User: The target is a DUF2290 domain-containing protein from Acinetobacter, and the binder is a nanobody.

Target: MPLTPSDIINEIRAIDELFFKNSLIDKYNSYSLKEHPENKTEICISSCKDISFTLSSMSYKDLYDESYKRNLFNYLMLDGAIIQLNYLFNKNKIYKHRLAYLPNPNMEAFQHEPDIYIEQPMYAEIIEPSIVPVPIRFDYDETAFEEFNHPKSHLTLGQYKNCRIATSSPVSPLVFIDFVLRSFYNTAYKSYNQGIRYPKRFFEPTITEGEKSFLHMNMIR

Starting design: EVQLVESGGGVVQPGGSLRLSCAASGFTGSWRMMYWYRQAAGIERELIAAITRSGYTYYVDSVKGRFTISRDNSENTMYLQMNSLRAEDTGLYYCARVPLKAIFSGNLEDYTSWGQGTLVTVSS

Co-folded model of the target and the binder:
């Protein structure tokens, strides 16, 4: 059975509980459910603010700072990383999503000054000098599809304009958060990953047979 | 050493209100998360409300809209305002706090300070 808006909401609620119960976040904005004309349902950051300022002409630092100032996040992690979850459905069928992990551009301060954590509690406890913060985004967009150049579902690394690594399907909130925790907060992940429930329902594959011939990300299934 | 003391529990009729307090002593640092948990007889403790260092709140569905977690602006005191109480709200209420310095580990309870609890009984 494909994922519905209700399934996405249930996954977000599970993430809220996980993050609060394990002390992983500092700031939080509840999701909003917005009905649009023509049977479109949007699950977005509270108030569903316009995020068009994410245009490629803005530097990453400016993008992060503006997102922070305008509270454009579902979660602000303790290290200052921003997490954004947006989904748009057309009559229970996924139409678009944008899932972003926007690390704090000042992460070097944590890595070289461990005592900053004590005086600036928004920074993460985990300090490793070799870490280079890399923004990532999982996008789904049926309307922009162009086989090979713009897969319907893809990963973008580091704000590179033409970086679109095909993924086999759209990504659910729990799959995305599991990826973020396992990849960027591994010590914490090992501490509580047994409490994460993965969905039994998955988005249908959207990758083309041609796109499978290149290096791509395969989702659960 | 940190000591947490809950107060404000008691016996109340359904539909009534109580305000619980949690006072901390002996702590000189910052907290990154403060919690209220509830334990009914024969059941494990359950999280009911949380507040972050920046003042953001979380509630489980069973208490959302009826309970409000808050804290003193400058102090180590946290509150739980409990309205529209129901028989199923009966239980031992604990406050809990995680210090800002806590490092992620396999057992969050090792870093969590707990109070001894205050009893709330909702009965007609």
């Amino acid at each position: 059975m494909p994922l519905t808006p209700s399934d996405i909401i249930n996954e977000i609620r599970a993430i809220d509980e996980l993050f609060f119960k394990n002390s992983l976040i500092d700031k939080y904005n509840s999701y909003s459910l917005k009905e649009h004309p023509e049977n479109k349902t949007e699950i977005c950051i509270s108030s569903c603010k316009d995020i068009s300022f994410t245009l490629s002409s803005m530097s990453y630092k400016d993008l992060y700072d503006e997102s922070y100032k305008r509270n454009l996040f579902n979660y602000l992690m303790l290290d200052g990383a921003i997490i954004q979850l947006n989904y748009l459905f057309n009559k229970n069928k996924i139409y678009k999503h944008r899932l972003a992990y926007l690390p704090n551009p000042n992460m070097e301060a944590f890595q070289h000054e461990p005592d900053i954590y004590i005086e600036q509690p928004m920074y993460a406890e985990i300090i490793e000098p070799s870490i280079v913060p890399v923004p990532i985004r999982f996008d789904y967009d049926e309307t922009a599809f162009e086989e090979f150049n713009h897969p319907k579902s893809h990963l973008t690394l580091g704000q590179y304009k033409n970086c679109r690594i095909a993924t086999s399907s759209p990504v659910s909130p729990l799959v995305f958060i599991d990826f973020v925790l396992r990849s960027f907060y591994n010590t914490a992940y090992k501490s509580y990953n047994q409490g994460i429930r993965y969905p039994k329902r998955f988005f249908e594959p959207t990758i083309t047979e041609g796109e499978k011939s290149f290096l791509h990300m395969n989702m659960i299934r | 050493e940190v000591q947490l003391v809950e107060s404000g529990g008691g016996v109340v009729q359904p539909g009534g209100s109580l305000r619980l307090s949690c006072a901390a002593s002996g702590f000189t640092g910052s907290w990154r998360m403060m919690y209220w948990y509830r334990q009914a007889a024969g059941i494990e403790r359950e999280l009911i409300a949380a507040i972050t260092r920046s003042g953001y709140t979380y509630y489980v569905d069973s208490v959302k809209g009826r309970f409000t977690i808050s804290r003193d602006n400058s102090e180590n005191t946290m509150y739980l305002q409990m309205n529209s109480l129901r028989a199923e709200d009966t239980g031992l209420y604990y406050c809990a706090r995680v210090p800002l310095k806590a490092i992620f580990s396999g057992n969050l309870e090792d870093y969590t300070s707990w109070g001894q609890g205050t009893l709330v009984t909702v009965s007609s």

How does this design sit on the target?

Model: Every structure and binding outcome here is a computed prediction, not a measurement. Numbering runs sequentially along each chain, without an antibody scheme.

Binder M33, A50, T52 and Y58 gather around target F20. In CDR1, R32 hydrogen-bonds to target S23, and Y35 to the backbone of target F20 and K21. CDR2 lies along the target strand from D26 to Y28. Framework L47 rests against target K21, and L108 in CDR3 meets target N22.

User: Call the best design so far the parent. I only have budget for variants that improve binding. Does Y35->S/Y56->E qualify?

Model: It doesn't; predicted binding falls sharply. In the parent, Y35 bonds to the target backbone and Y56 lies against target K27 and Y28. The variant has no reliable pose. Losing both rings plausibly removes too much contact, though their effects can't be separated.

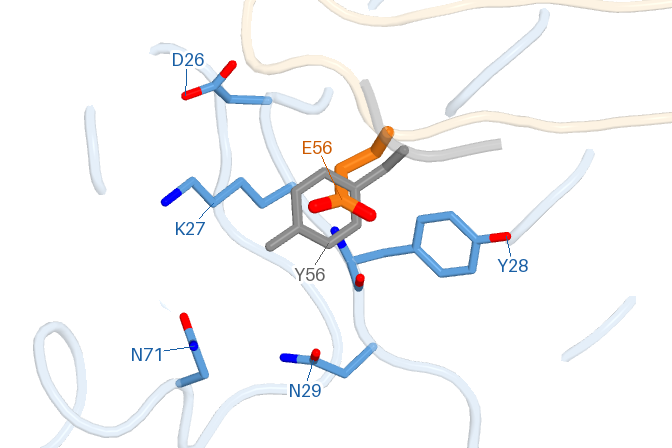
Y56->E near target K27 and Y28, with the old side chain gray, the new one orange and target residues blue. In every panel, a dashed line is a polar contact in that particular model; the text goes by what most predictions agree on, which may be fewer bonds.

User: After I103->P, how well does this binder bind?

Model: Probably better than before, by the prediction, so this becomes the parent. In CDR3, I103 has no consistent target contact, and proline only grazes target Q120. That hardly explains the gain; proline may help by restricting the loop's backbone.

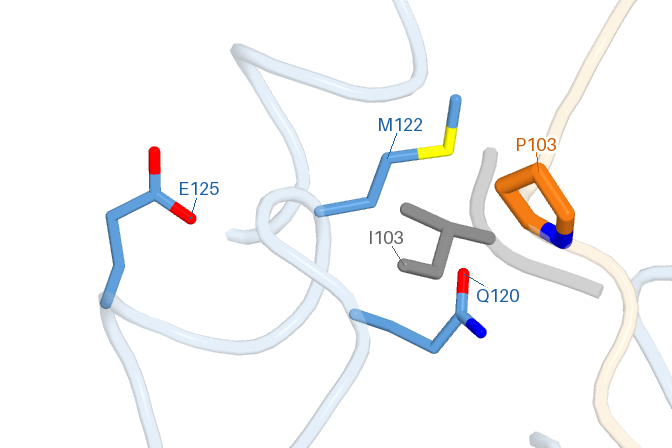
I103->P near target Q120, M122 and E125.

User: Does M33->S favour binding or disfavour it?

Model: It strongly disfavours predicted binding. M33 nestles against target F20 and S23, and with serine the binder cannot be placed confidently. Serine is probably too short to cover the phenylalanine ring.

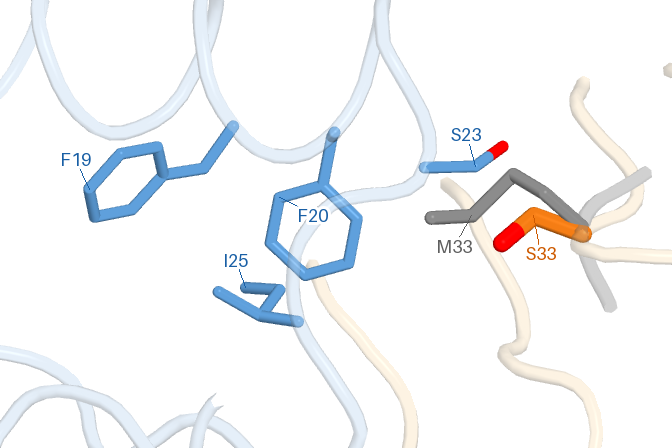
M33->S beside target F20 and S23.

User: Does T52->F/F104->I earn a place in my budget?

Model: No; computed binding drops steeply. The parent's T52 touches target F20 and bonds to the backbone of target D26, while its F104 sits against target L24, M122 and A188. No dependable pose emerges. A ring at 52 loses the hydroxyl and may crowd the strand, and isoleucine may fit the hydrophobic patch poorly.

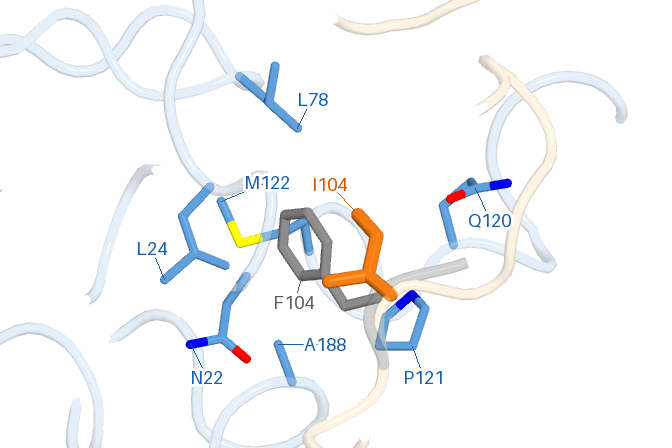
F104->I among target L24, L78, M122 and A188.

User: How well does it bind after R53->H/Y56->V/K101->E?

Model: Much less well, the prediction suggests. In the parent, R53 brushes target D26, Y56 covers target K27 and Y28, and K101 makes a salt bridge with target D115 and a backbone hydrogen bond to target Q120. The variant's placement is uncertain. Glutamate could repel that aspartate, but this round doesn't isolate it.

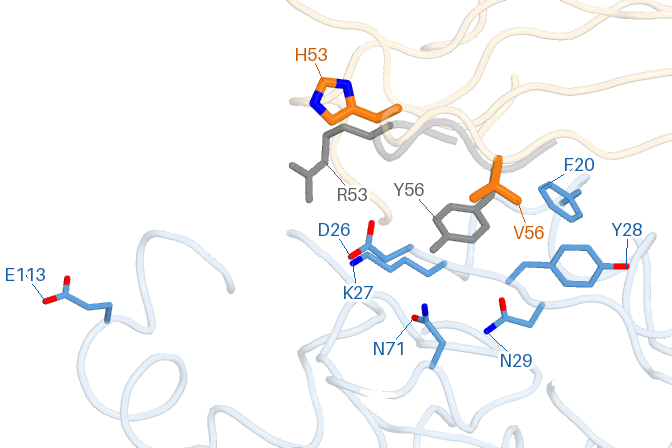
R53->H/Y56->V near target D26, K27 and Y28.

User: Is M34->L/Y56->S favourable or unfavourable?

Model: Favourable for predicted binding, and both replacements carry forward. S56 keeps tyrosine's contacts with target K27 and Y28 and adds a hydrogen bond to the latter's backbone. Binder S54 also gains one to the backbone of target D26. A small hydroxyl side chain seems to suit this strand. Neither residue at binder position 34 steadily touches the target, though leucine could contribute indirectly.

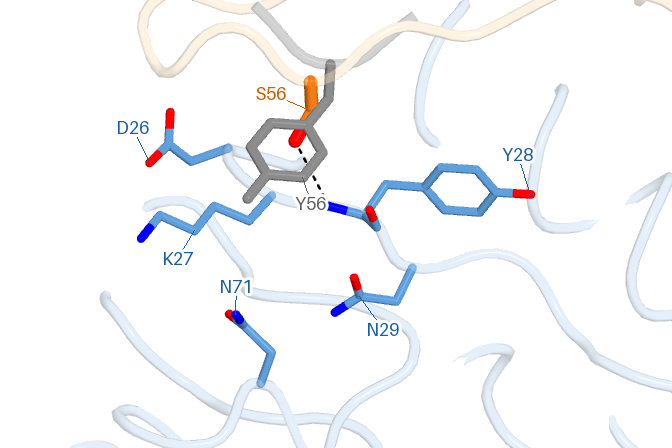
Y56->S alongside target D26, K27 and Y28.

User: Does Y35->Q/S105->I qualify as an improvement?

Model: It doesn't; modelled binding goes far down. Y35 bonds to the backbone of both target F20 and K21, whereas glutamine keeps only the F20 bond. Binder position 105 trades a faint touch on target S191 for packing against target P121. Flexible glutamine may hold the helix less well than tyrosine, although either replacement could be responsible.

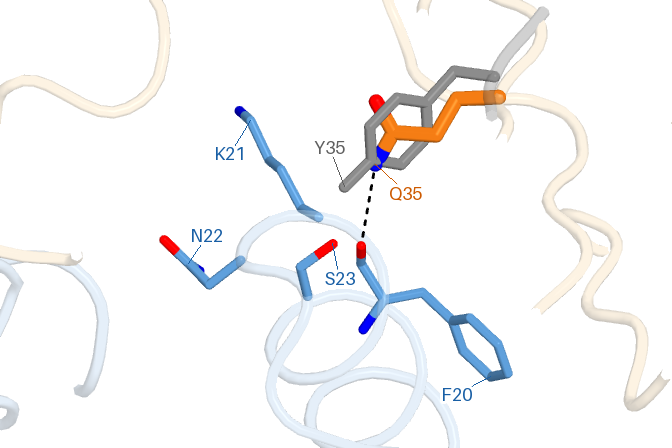
Y35->Q beside target F20 and K21.

User: After S56->G, how does binding look?

Model: Far weaker in the prediction. Glycine loses the bond to the backbone of target Y28 and only skims target F20 and Y28. The backbone of binder S54 also loses its bond to target D26. Smallness alone is evidently insufficient: the hydroxyl probably matters, and glycine may loosen CDR2.

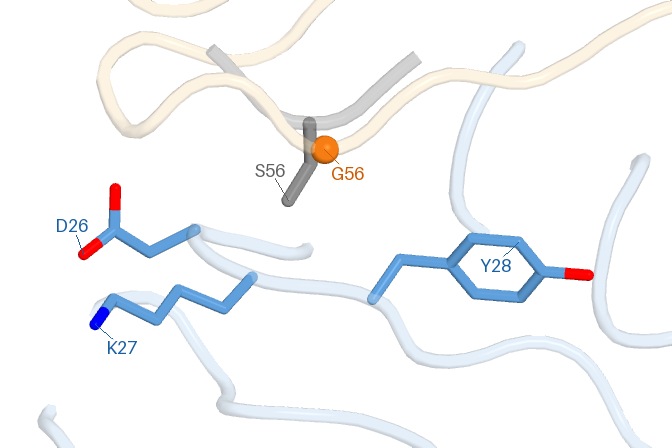
S56->G next to target D26, K27 and Y28.

User: Does M33->Q/L100->A/K101->S help binding or hurt it?

Model: It is predicted to help, and all three enter the parent. Q33 preserves methionine's packing on target F20 and S23 while adding a bond to the F20 backbone, and binder Y35 regains contact with target K21. CDR3 gives up contacts: A100 loses leucine's hold on target I116, and S101 loses the salt bridge to target D115 and merely brushes target Q120, where lysine's backbone makes a bond. Glutamine's combination of reach and polarity is a plausible cause, but it isn't tested alone.

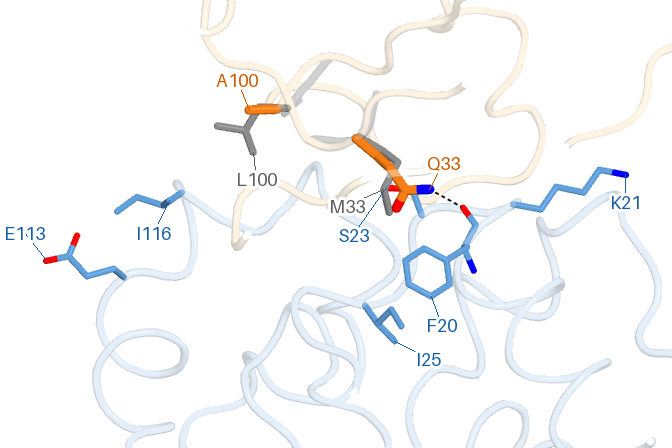
M33->Q/L100->A with target F20, S23 and I116.

User: Is Q33->W/S56->E/Y58->I worth my budget?

Model: No; expected binding falls a long way. The parent's Q33 and S56 both bond to the target backbone, and its Y58 spans target D16, E17 and F20. With no trustworthy new pose, I can only infer that bulky tryptophan, a charge at the strand or the missing tyrosine ring spoils the fit.

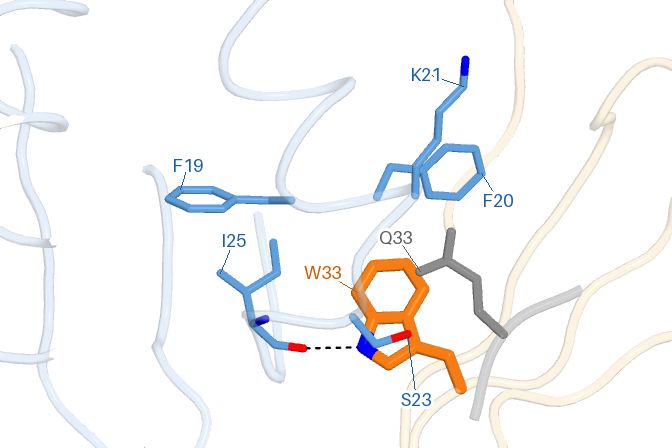
Q33->W near target F20, K21 and S23.

User: How well does the binder do after R32->T?

Model: It is predicted to bind much less well. R32 bonds to target S23 and leans on target L78; threonine makes no lasting contact, probably for lack of reach. Binder Y35 gains a bond to target S23 but stops packing against target K21, and binder F104 exchanges target L78 for S191.

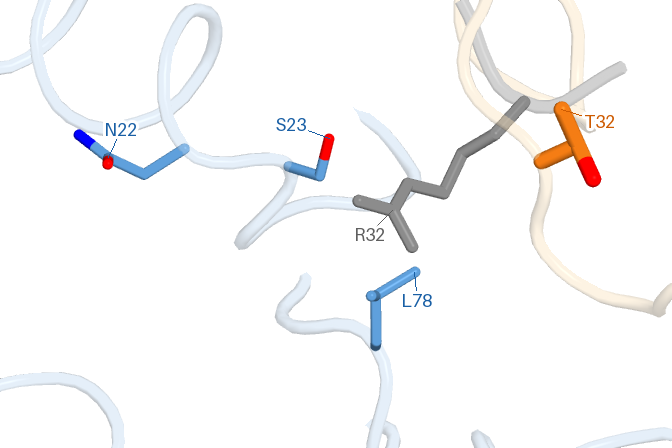
R32->T with target N22, S23 and L78.

User: Does R32->L/S54->D/G106->L favour binding or disfavour it?

Model: It heavily disfavours computed binding, and no convincing pose remains. Leucine's side chain cannot reproduce arginine's bond to target S23. Binder S54 bonds to the backbone of target D26, so aspartate there may bring like charges together. Binder G106 only grazes target S191. Their shares of the loss are unknown.

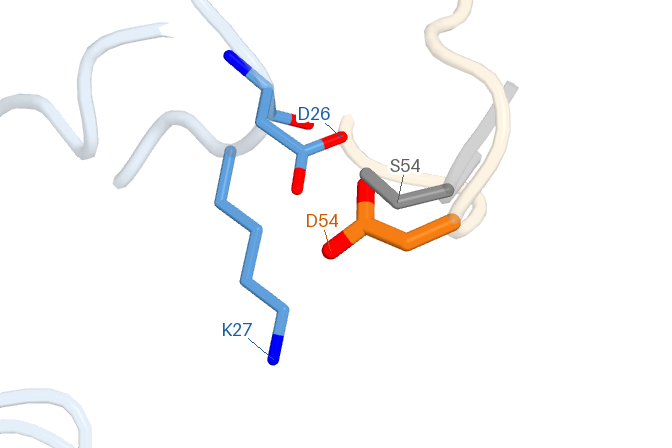
S54->D beside target D26 and K27.

User: Does R32->N make the cut?

Model: It doesn't; predicted binding is far lower. Asparagine holds neither target S23 nor L78, and binder Q33 and Y35 lose their packing on target F20 and K21 respectively. Polarity apparently can't substitute for arginine's length.

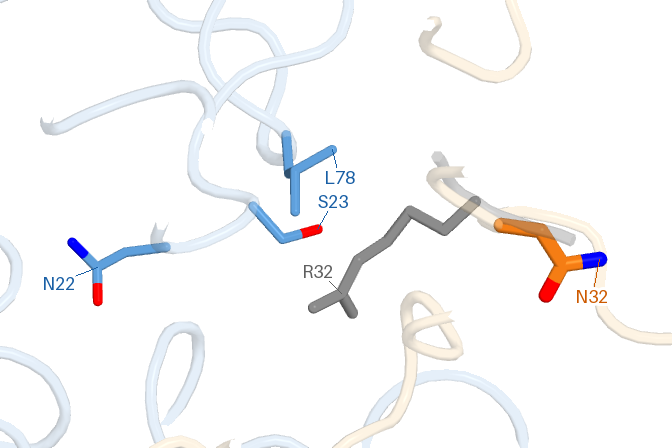
R32->N near target N22, S23 and L78.

User: After T57->I/Y58->F, how well does it bind?

Model: Probably about as well as before, as modelled, so the parent stays. Either residue at 57 lightly touches target F20 and Y28, and F58 covers target D16, E17 and F20 as tyrosine does. The ring seems to matter more than its hydroxyl.

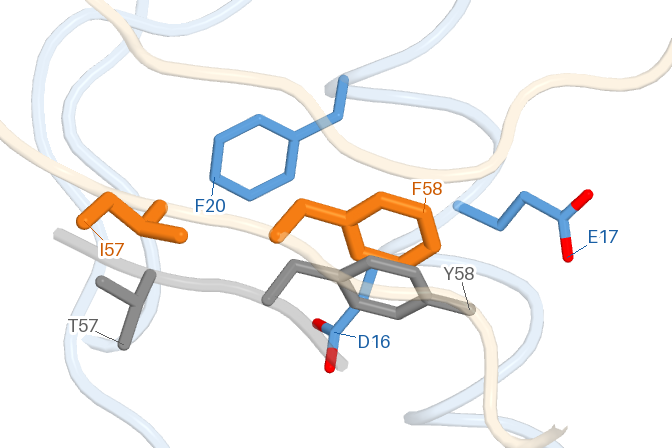
T57->I/Y58->F with target D16, E17 and F20.

User: Which way does R32->K/S105->D push binding?

Model: Strongly downward, in the prediction. Lysine still reaches target L78 but lacks the bond to target S23. D105 settles against target T187 and A188, whereas serine skims target P121 and S191. Binder F104 and L108 pick up target Y185 and S23 respectively, while binder S56 loses target K27. Positive charge at 32 may be insufficient, though the aspartate could also be to blame.

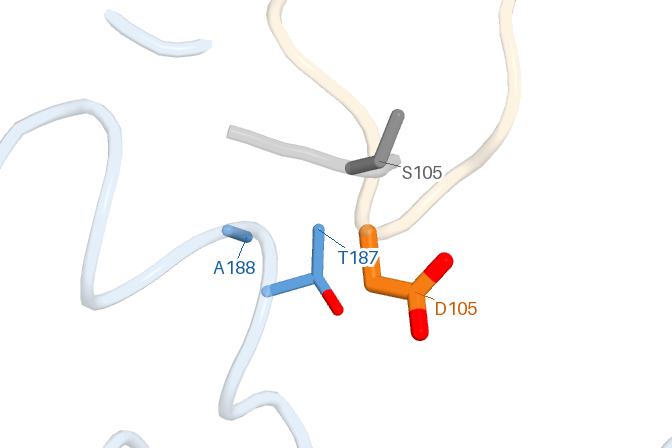
S105->D near target T187 and A188, with the old binder laid onto the new pose.

User: Would Q33->S/A102->L/G106->Y qualify for my budget?

Model: No; computed binding declines greatly. S33 bonds to target S23 but gives up glutamine's packing and its bond to target F20. L102, like alanine, only brushes target Q120, and Y106 finds no stable contact. Binder Y35 also lets go of target K21, and binder F104 of target L78. This fits the earlier loss with serine alone at 33.

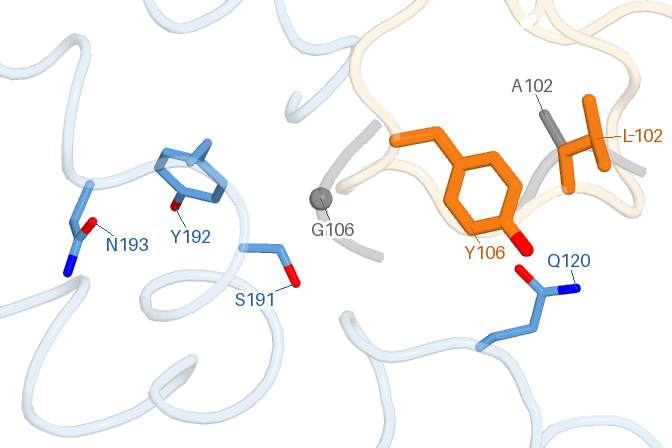
A102->L/G106->Y with target Q120, S191 and Y192.

User: After A50->I, how well does it bind?

Model: Much less well, by the prediction. Both side chains touch target F20, but with isoleucine, binder Q33 stops packing on that residue and binder Y35 loses its bonds to the target backbone. The branched side chain probably crowds its neighbours away from the helix.

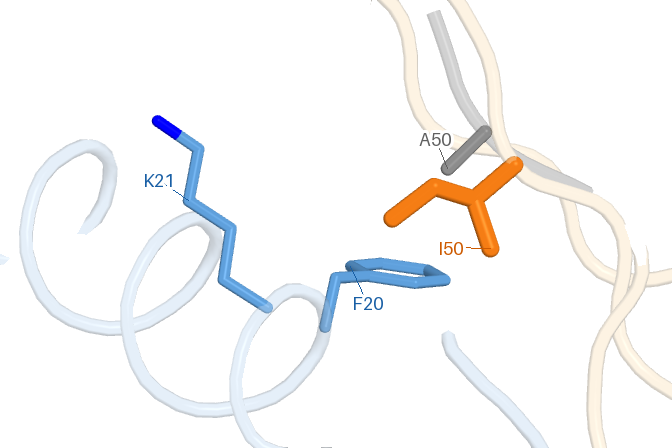
A50->I beside target F20 and K21.

User: Which design is best overall, and what does this target want?

Model: The best carries M33->Q/M34->L/Y56->S/L100->A/K101->S/I103->P. It is predicted to bind far better than the start, with moderate confidence in its interface.

Final design: EVQLVESGGGVVQPGGSLRLSCAASGFTGSWRQLYWYRQAAGIERELIAAITRSGSTYYVDSVKGRFTISRDNSENTMYLQMNSLRAEDTGLYYCARVPASAPFSGNLEDYTSWGQGTLVTVSS

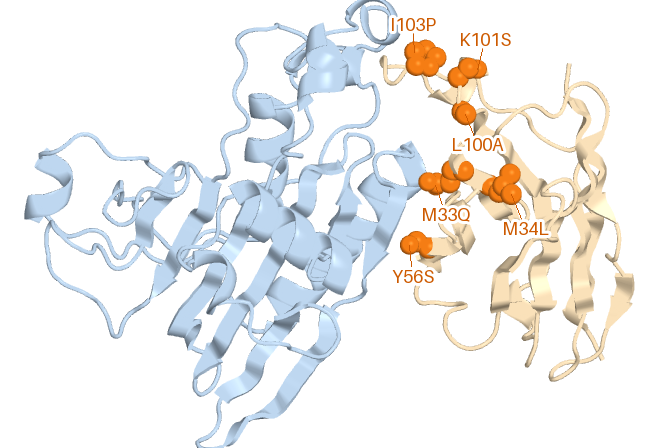
The final complex, with the target pale blue, the binder pale orange and side chains that differ from the start as orange spheres.

The predictions favour a close fit around target F20 and K21. On the binder, that means a long side chain such as glutamine at 33, tyrosine at 35 bonding to the target backbone, a small alanine at 50, and an aromatic ring at 58. They also favour arginine at 32, reaching target S23 and L78.

Along the target strand from D26 to Y28, they favour small hydroxyl side chains that bond to its backbone: binder T52, S54 and S56. In CDR3, P103 meets target P121, and F104 lies against target L78, M122 and Y123. Framework D61 forms a salt bridge with target R13, though no round tests it.

The predictions argue against shortening binder positions 32 or 33, adding bulk at 50, or putting glycine at 56. Acidic residues at 54 or 56 and replacements of Y35, T52 or F104 also look risky, although that evidence comes only from rounds with several replacements.